The target, 5-methylthioadenosine/S-adenosylhomocysteine deaminase from a Synergistaceae bacterium, is represented by this sequence: MAAAKDRNLGIHFHFLEAEWETGYLKDEMKMSPAEYLAASGMPEVRQSVLAHCVWLDPAVLDEVDFSRMTIAHNPNSNQKLGSGMMDLPGMMGKTRKIALGTDGAASNNRLDVWGEMRSAALVSKGISKDPTAVPARDVLRMATFEGAEALGFEKKGMIREGWAADFVMVDLDRPEYVGIDGENAAHFFVYAGSSADVKGTMVAGKWLYRDGKFPGADAEKILAKAREMRDNLLKG

The starting design is a 70-residue minibinder: SRRRGIGPEEIRDQDDLEEYITDLFDEDPEVEDYNLLDTNEEGNMLIIAIIRRPDGSRQLLLLLIRRIDN

Folding the sequences together gives this model.
Amino acid sequence: MAAAKDRNLGIHFHFLEAEWETGYLKDEMKMSPAEYLAASGMPEVRQSVLAHCVWLDPAVLDEVDFSRMTIAHNPNSNQKLGSGMMDLPGMMGKTRKIALGTDGAASNNRLDVWGEMRSAALVSKGISKDPTAVPARDVLRMATFEGAEALGFEKKGMIREGWAADFVMVDLDRPEYVGIDGENAAHFFVYAGSSADVKGTMVAGKWLYRDGKFPGADAEKILAKAREMRDNLLKG
Amino acid sequence: SRRRGIGPEEIRDQDDLEEYITDLFDEDPEVEDYNLLDTNEEGNMLIIAIIRRPDGSRQLLLLLIRRIDN
């Protein structure tokens, strides 16, 4: 507990992935999930990641300070193993700190994440019988703000006194993108997008610099680098 | 307050950054459309844009900007 706080270490722990774990907590440890989390010290470390949480009732977040914890949701892994499906709409009502995870195997860097986004959104809508549950922008947030590495956003050449910019570029010349505009683009990205359409990512760090590294043509440099990375990724 | 927009060296906070980015996208003839999807309290921004190239082809840009000195 104190050692993790002092060393600025993140703690990554699988929690309530399978239904039998709830029985173990209740019958063997004689603890509620809230009591277990409180006793573990995880709410008090600088950053903790609780992976899966398939069988975690969202109401537990009312009993535990969750402000320093992030839930890593892995819907494809959970479904492949028959573990169940976390109540994602309910959990979203309790915390914004939900990230999409993967089961660790990546073929084209972003293929698993698109599958995770679609599964998180579509399965949640189906289980809740609510087509408005888990909108596309929310799964994008879960893949970007909380899990930027999962989409292939990589922080390279960090800018210490400014902002880093990461991006993904996708070609829209395929028929499934007909009708795309700025208002519906998130929907198309999540539901029609494929790693095969990705033409480049950019390593940030040159977008926003202090000391005159903010030239008025930075946007053009960003776009030019996206074209260059597009050409490189075609060799992949 | 500001002239036609702020330059990159004038960026002091998230509001300045948001103004700089939106001016950049509004002024770029290759940006067909864009949407600021989300921000958070840590100063991060998520933007999605449609880029139309001179040859008429189109590309989607998903841009994540993160505050890194926190």

The site centers on a target strand running from W163 to D171. Binder strand 3 pairs with it and its adjoining loop, the backbones of R58, L60, L62, L64 and R66 hydrogen bonding to target L172, V170, V168, D166 and A164. Binder strands 1 and 2 cover neighboring surface that includes target F145, A185 and A186. All target residues named here are numbered 96 or higher; lower numbers belong to the binder.

Every structure and outcome here is a computed prediction, untested by experiment. Each mutant is made from and compared with the template, the best design so far.

If we introduce L63A/R67Q, we see steady predicted binding, and the template stays. Q67 rests against target W163 as arginine did, suggesting that this contact needs no charge. The binder shifts, letting A63 meet target F167, which leucine only grazed.

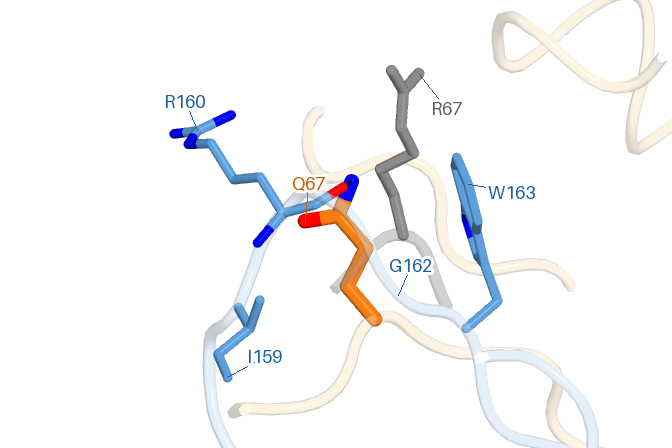
R67Q beside target W163, with the old side chain gray, the new one orange and target residues blue. Only one of the repeated predictions is pictured each time, with dashes for its possible hydrogen bonds; only those that persist from model to model count as bonds in the text.

With I21L/I50K on the binder, predicted affinity decreases relative to the template. I50, on strand 2, lies against target L172, I180 and D181. Lysine keeps the L172 contact but trades the others for a hydrogen bond to the I180 backbone, perhaps a poor exchange for nonpolar packing. L21 only brushes target I159, though it may contribute to the accompanying shift in pose.

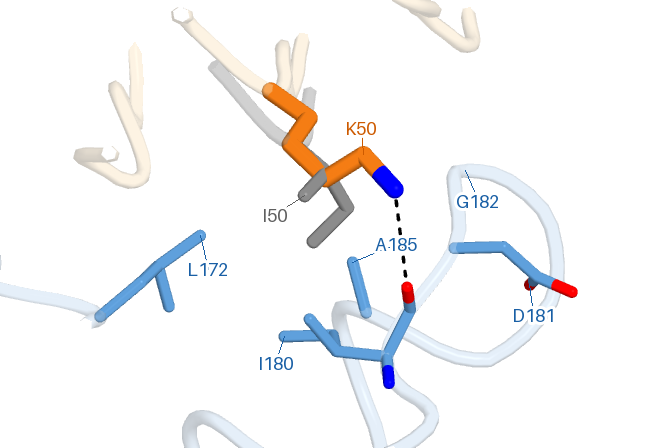
I50K near target L172, I180 and D181.

The effect of D38A/L61Y on modelled binding is negative. Alanine still touches target F145 but gives up the aspartate's salt bridges to R96 and R141. Y61 retains target F167 and adds M169, so the lost charge pairing seems the likelier cause, although neither mutation is tested alone.

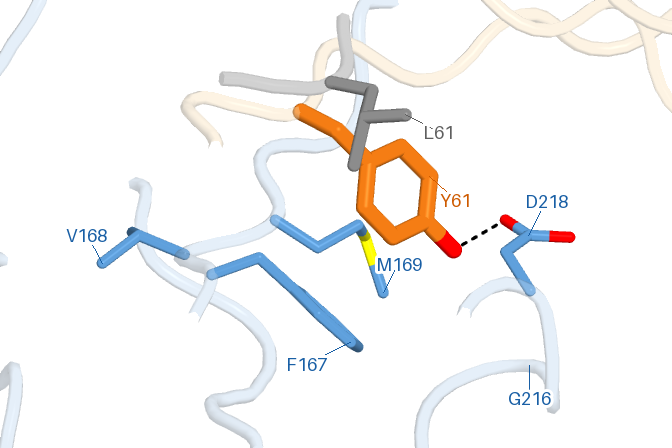
L61Y beside target F167 and M169.

Introducing E9D/E30D leaves expected binding about level, and neither mutation is kept. Both shorten an acidic side chain that has no stable target contact, and D30 merely skims target G216 and A217.

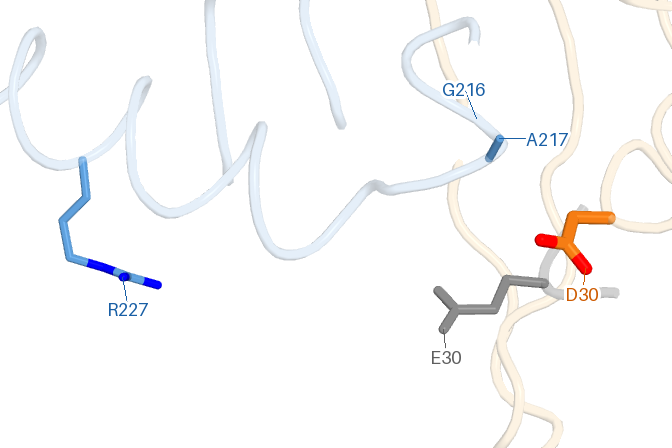
E30D near target G216 and A217.

In mutant D28E/L37K, predicted affinity falls far below the template's. No reliable bound arrangement emerges, so only the old contacts offer clues. D28 has no lasting partner, whereas L37 sits against target A186, where a charged lysine may be costly to bury.

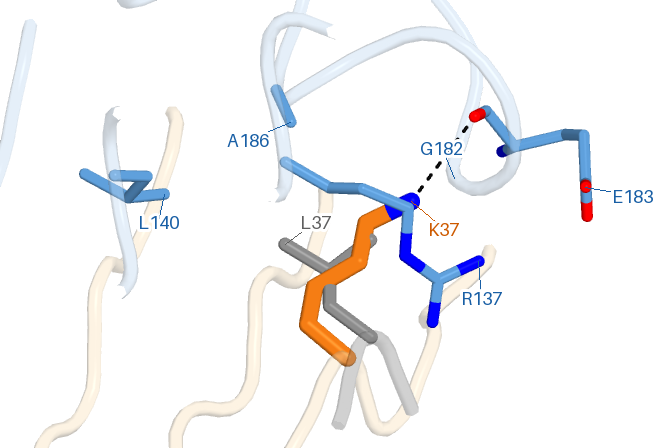
L37K with target R137, L140 and A186.

The computed effect of T39Q/L61I is neutral, leaving the template unchanged. Position 39 loses its backbone hydrogen bond to target R96, while I61 keeps target F167 and reaches M169. These changes may offset each other, or both may matter little.

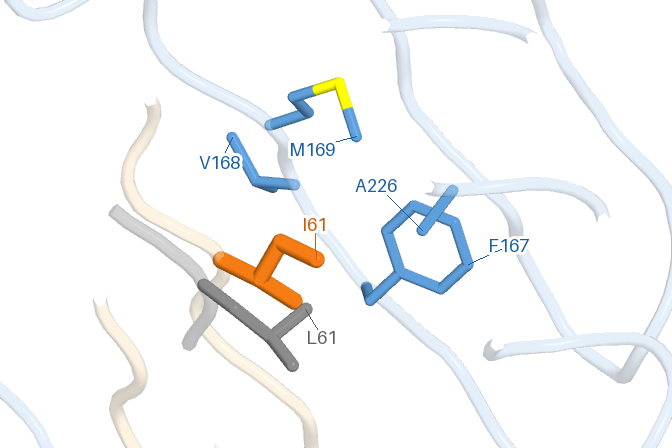
L61I beside target F167 and M169.

If we make L37Y/L61K, we see far looser predicted binding, with no dependable placement of the binder. The leucines had made nonpolar contacts with target A186 and F167, respectively. Tyrosine could crowd the first site and lysine could suit the second poorly, but their contributions cannot be separated.

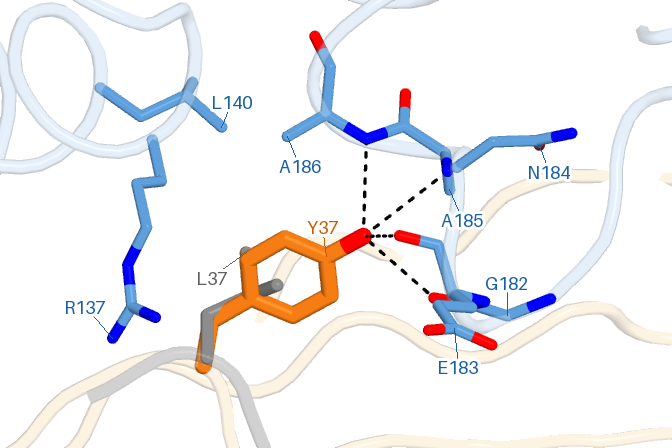
L37Y among target R137, L140 and A186.

With R58N/L60W on the binder, modelled affinity drops sharply and the docking becomes uncertain. Both original residues join the strand pairing and lean on target L172, and L60 also meets F189. A bulky tryptophan might pry the strands apart, while the short asparagine might cover L172 less well.

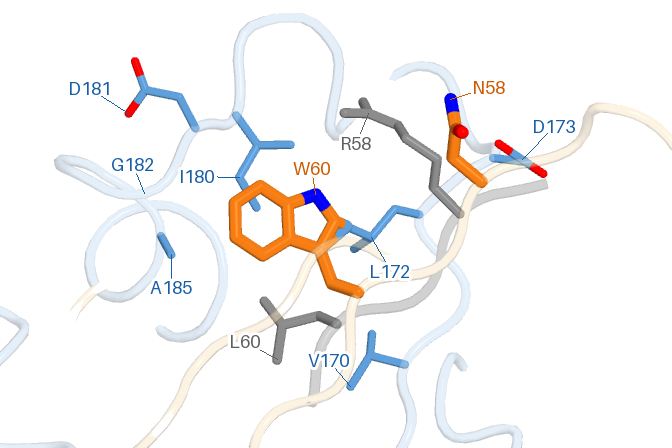
R58N/L60W near target V170, L172 and I180.

The effect of F25I/I68F on predicted binding is positive, and this mutant becomes the template. In the binder's helix, F25 had no persistent target contact. I25 nestles against target F167 and W207, and its backbone hydrogen bonds to R210. F68 preserves the backbone bond to target G162 and gains E154 while leaving W163.

The binder also repositions, bringing L24 onto target A165 and F167, and P8 onto W163 in place of L17. Closer engagement of the helix with a hydrophobic patch plausibly helps, though the credit belongs to the pair of mutations.

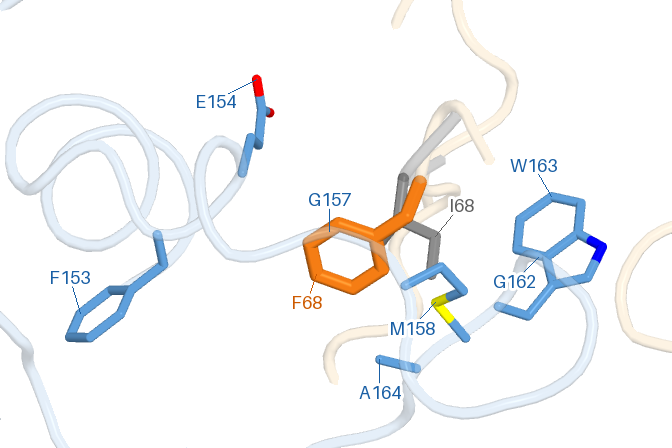
I68F among target E154, M158, G162 and A164.

On introducing Q59N/F68L, we see essentially unchanged computed binding, so Q59 and F68 remain. The shorter N59 holds target M169 but releases V170 and K199. L68 keeps the backbone bond to target G162 and lies against W163 and A164, which suggests that an aromatic ring is dispensable here.

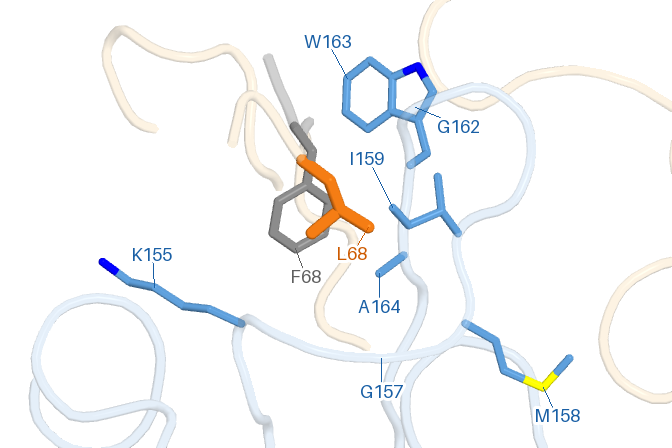
F68L beside target G162, W163 and A164.

For mutant L37M/R58M, expected affinity is lower than the template's. M37 touches target R137 but loses the backbone hydrogen bond to it, along with the A186 contact. M58 maintains backbone pairing with target L172 without the packing that arginine supplied. Either loss could account for the decline.

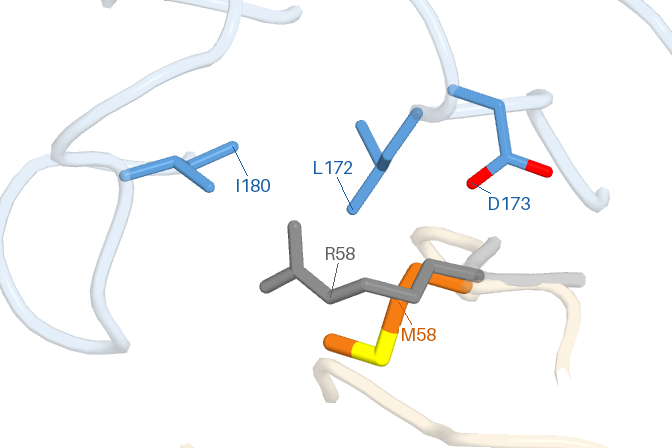
R58M next to target L172 and D173.

The modelled effect of Y20W/I48W is strongly negative. W20 remains at the fringe, while W48 extends from the isoleucine's partner, target A185, to L140, A186 and F189. The added contacts do not explain the result. L37 loses A186, however, hinting that the large ring crowds its neighbors.

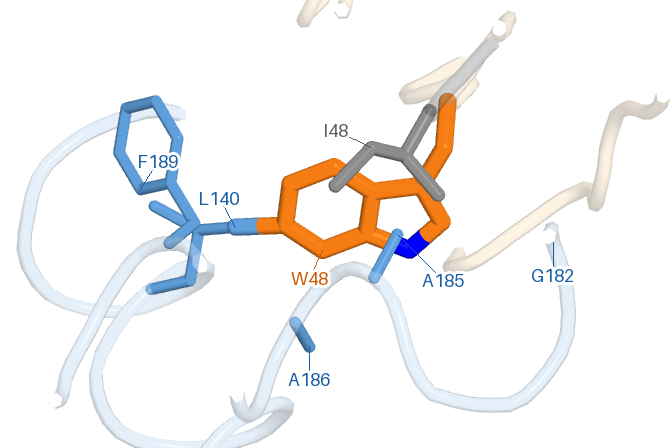
I48W among target L140, A185, A186 and F189.

If we introduce I50R/R67H, predicted binding becomes much looser. H67 still meets target W163, but R50 loses I180 and retains only D181. The binder shifts, pulling L24 off target A165 and F167, and P8 off W163. Together with the earlier lysine, this suggests that position 50 is ill suited to a long, positively charged side chain.

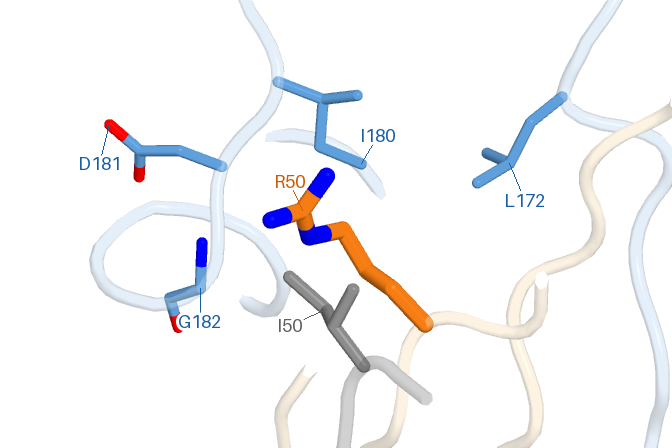
I50R near target I180 and D181, with the old binder laid onto the new pose.

With D38E/R66Y on the binder, predicted affinity increases, and both mutations pass into the template. E38 keeps the salt bridge to target R96, though it now packs against R141 without pairing charges and approaches the like-charged E146. Y66 preserves the backbone bond to target A164, replaces the D166 salt bridge with a hydrogen bond, and lies across F153, A164, A165 and D166. Tyrosine offers both a broad ring and a polar hydroxyl, which may suit this mixed surface, although E38 could also contribute.

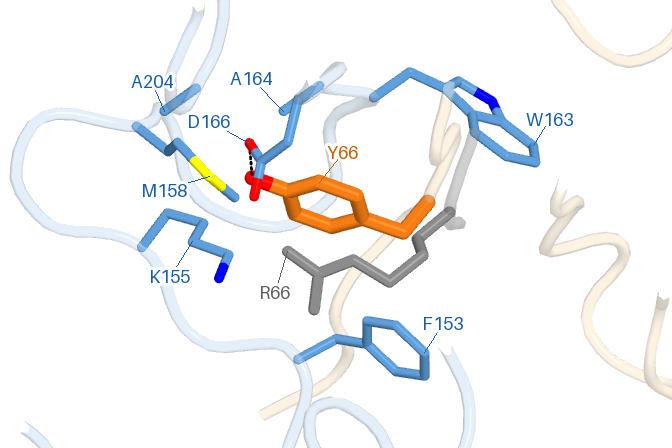
R66Y with target F153, A164 and D166.

The effect of R53K/Y66R on computed binding is severely negative. Restoring R66 recovers the salt bridge to target D166 but sacrifices the ring's packing. K53 loses the arginine's contact with target M169 and its salt bridge to D211. Since the reversion comes with a second mutation, it does not isolate the value of tyrosine, and both losses may matter.

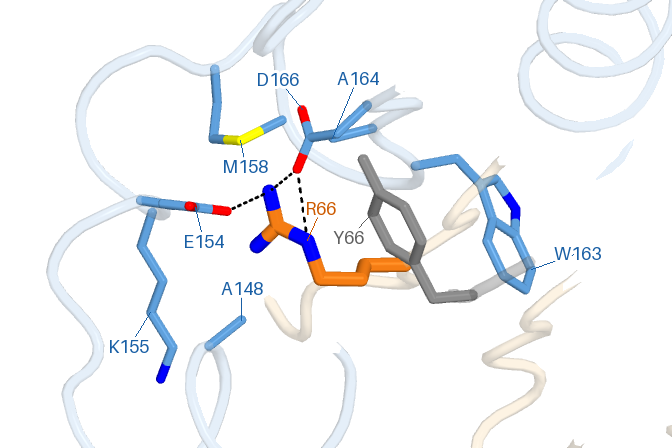
Y66R near target K155, A164 and D166.

Introducing L61P/L63M gives far weaker predicted binding and no trustworthy complex. Both leucines had rested on target F167, with L61 also reaching M169. Tyrosine and isoleucine at position 61 had allowed docking, but proline lacks an amide hydrogen and restricts the backbone, so it probably distorts the pairing strand. A role for M63 cannot be excluded.

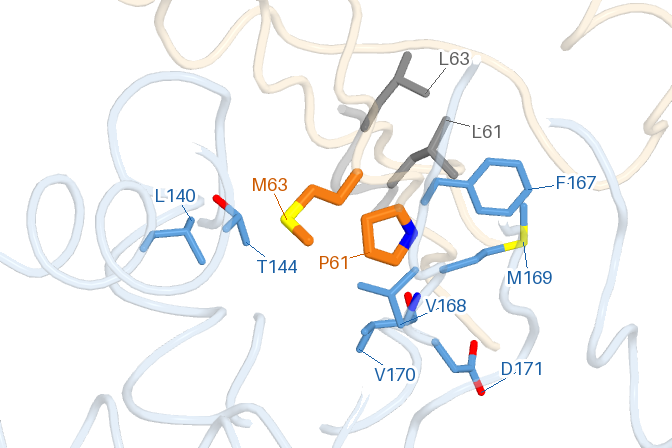
L61P/L63M, laid onto the earlier design's pose, beside target F167, V168 and M169.

The best design overall carries F25I/D38E/R66Y/I68F, has a confidently modelled interface, and is predicted to bind far better than the start: SRRRGIGPEEIRDQDDLEEYITDLIDEDPEVEDYNLLETNEEGNMLIIAIIRRPDGSRQLLLLLIYRFDN

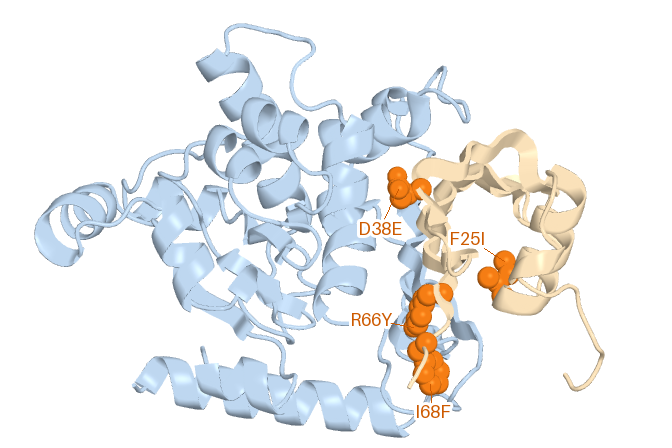
The whole final complex, with the target pale blue, the binder pale orange and the side chains of F25I/D38E/R66Y/I68F as orange spheres.

Against this target, the predictions favor a regular strand across binder positions 58 to 66, paired with the target backbone. Leucines at 60, 62 and 64 cover the hydrophobic surface around target F189, L140 and F145. Beside them, the favored designs keep moderately sized, branched nonpolar residues at 37, 48 and 50, and bring aliphatic helix residues 24 and 25 against target F167.

Around this core, the predictions favor an acid at 38 facing target R96, arginine at 53 near D211, tyrosine at 66 against F153 and D166, and a hydrophobic residue at 68. They disfavor proline within the pairing strand, tryptophan at 48 or 60, positive charge at 50, and replacement of L37. Each of these preferences is inferred from modelled contacts and from mutations made in pairs.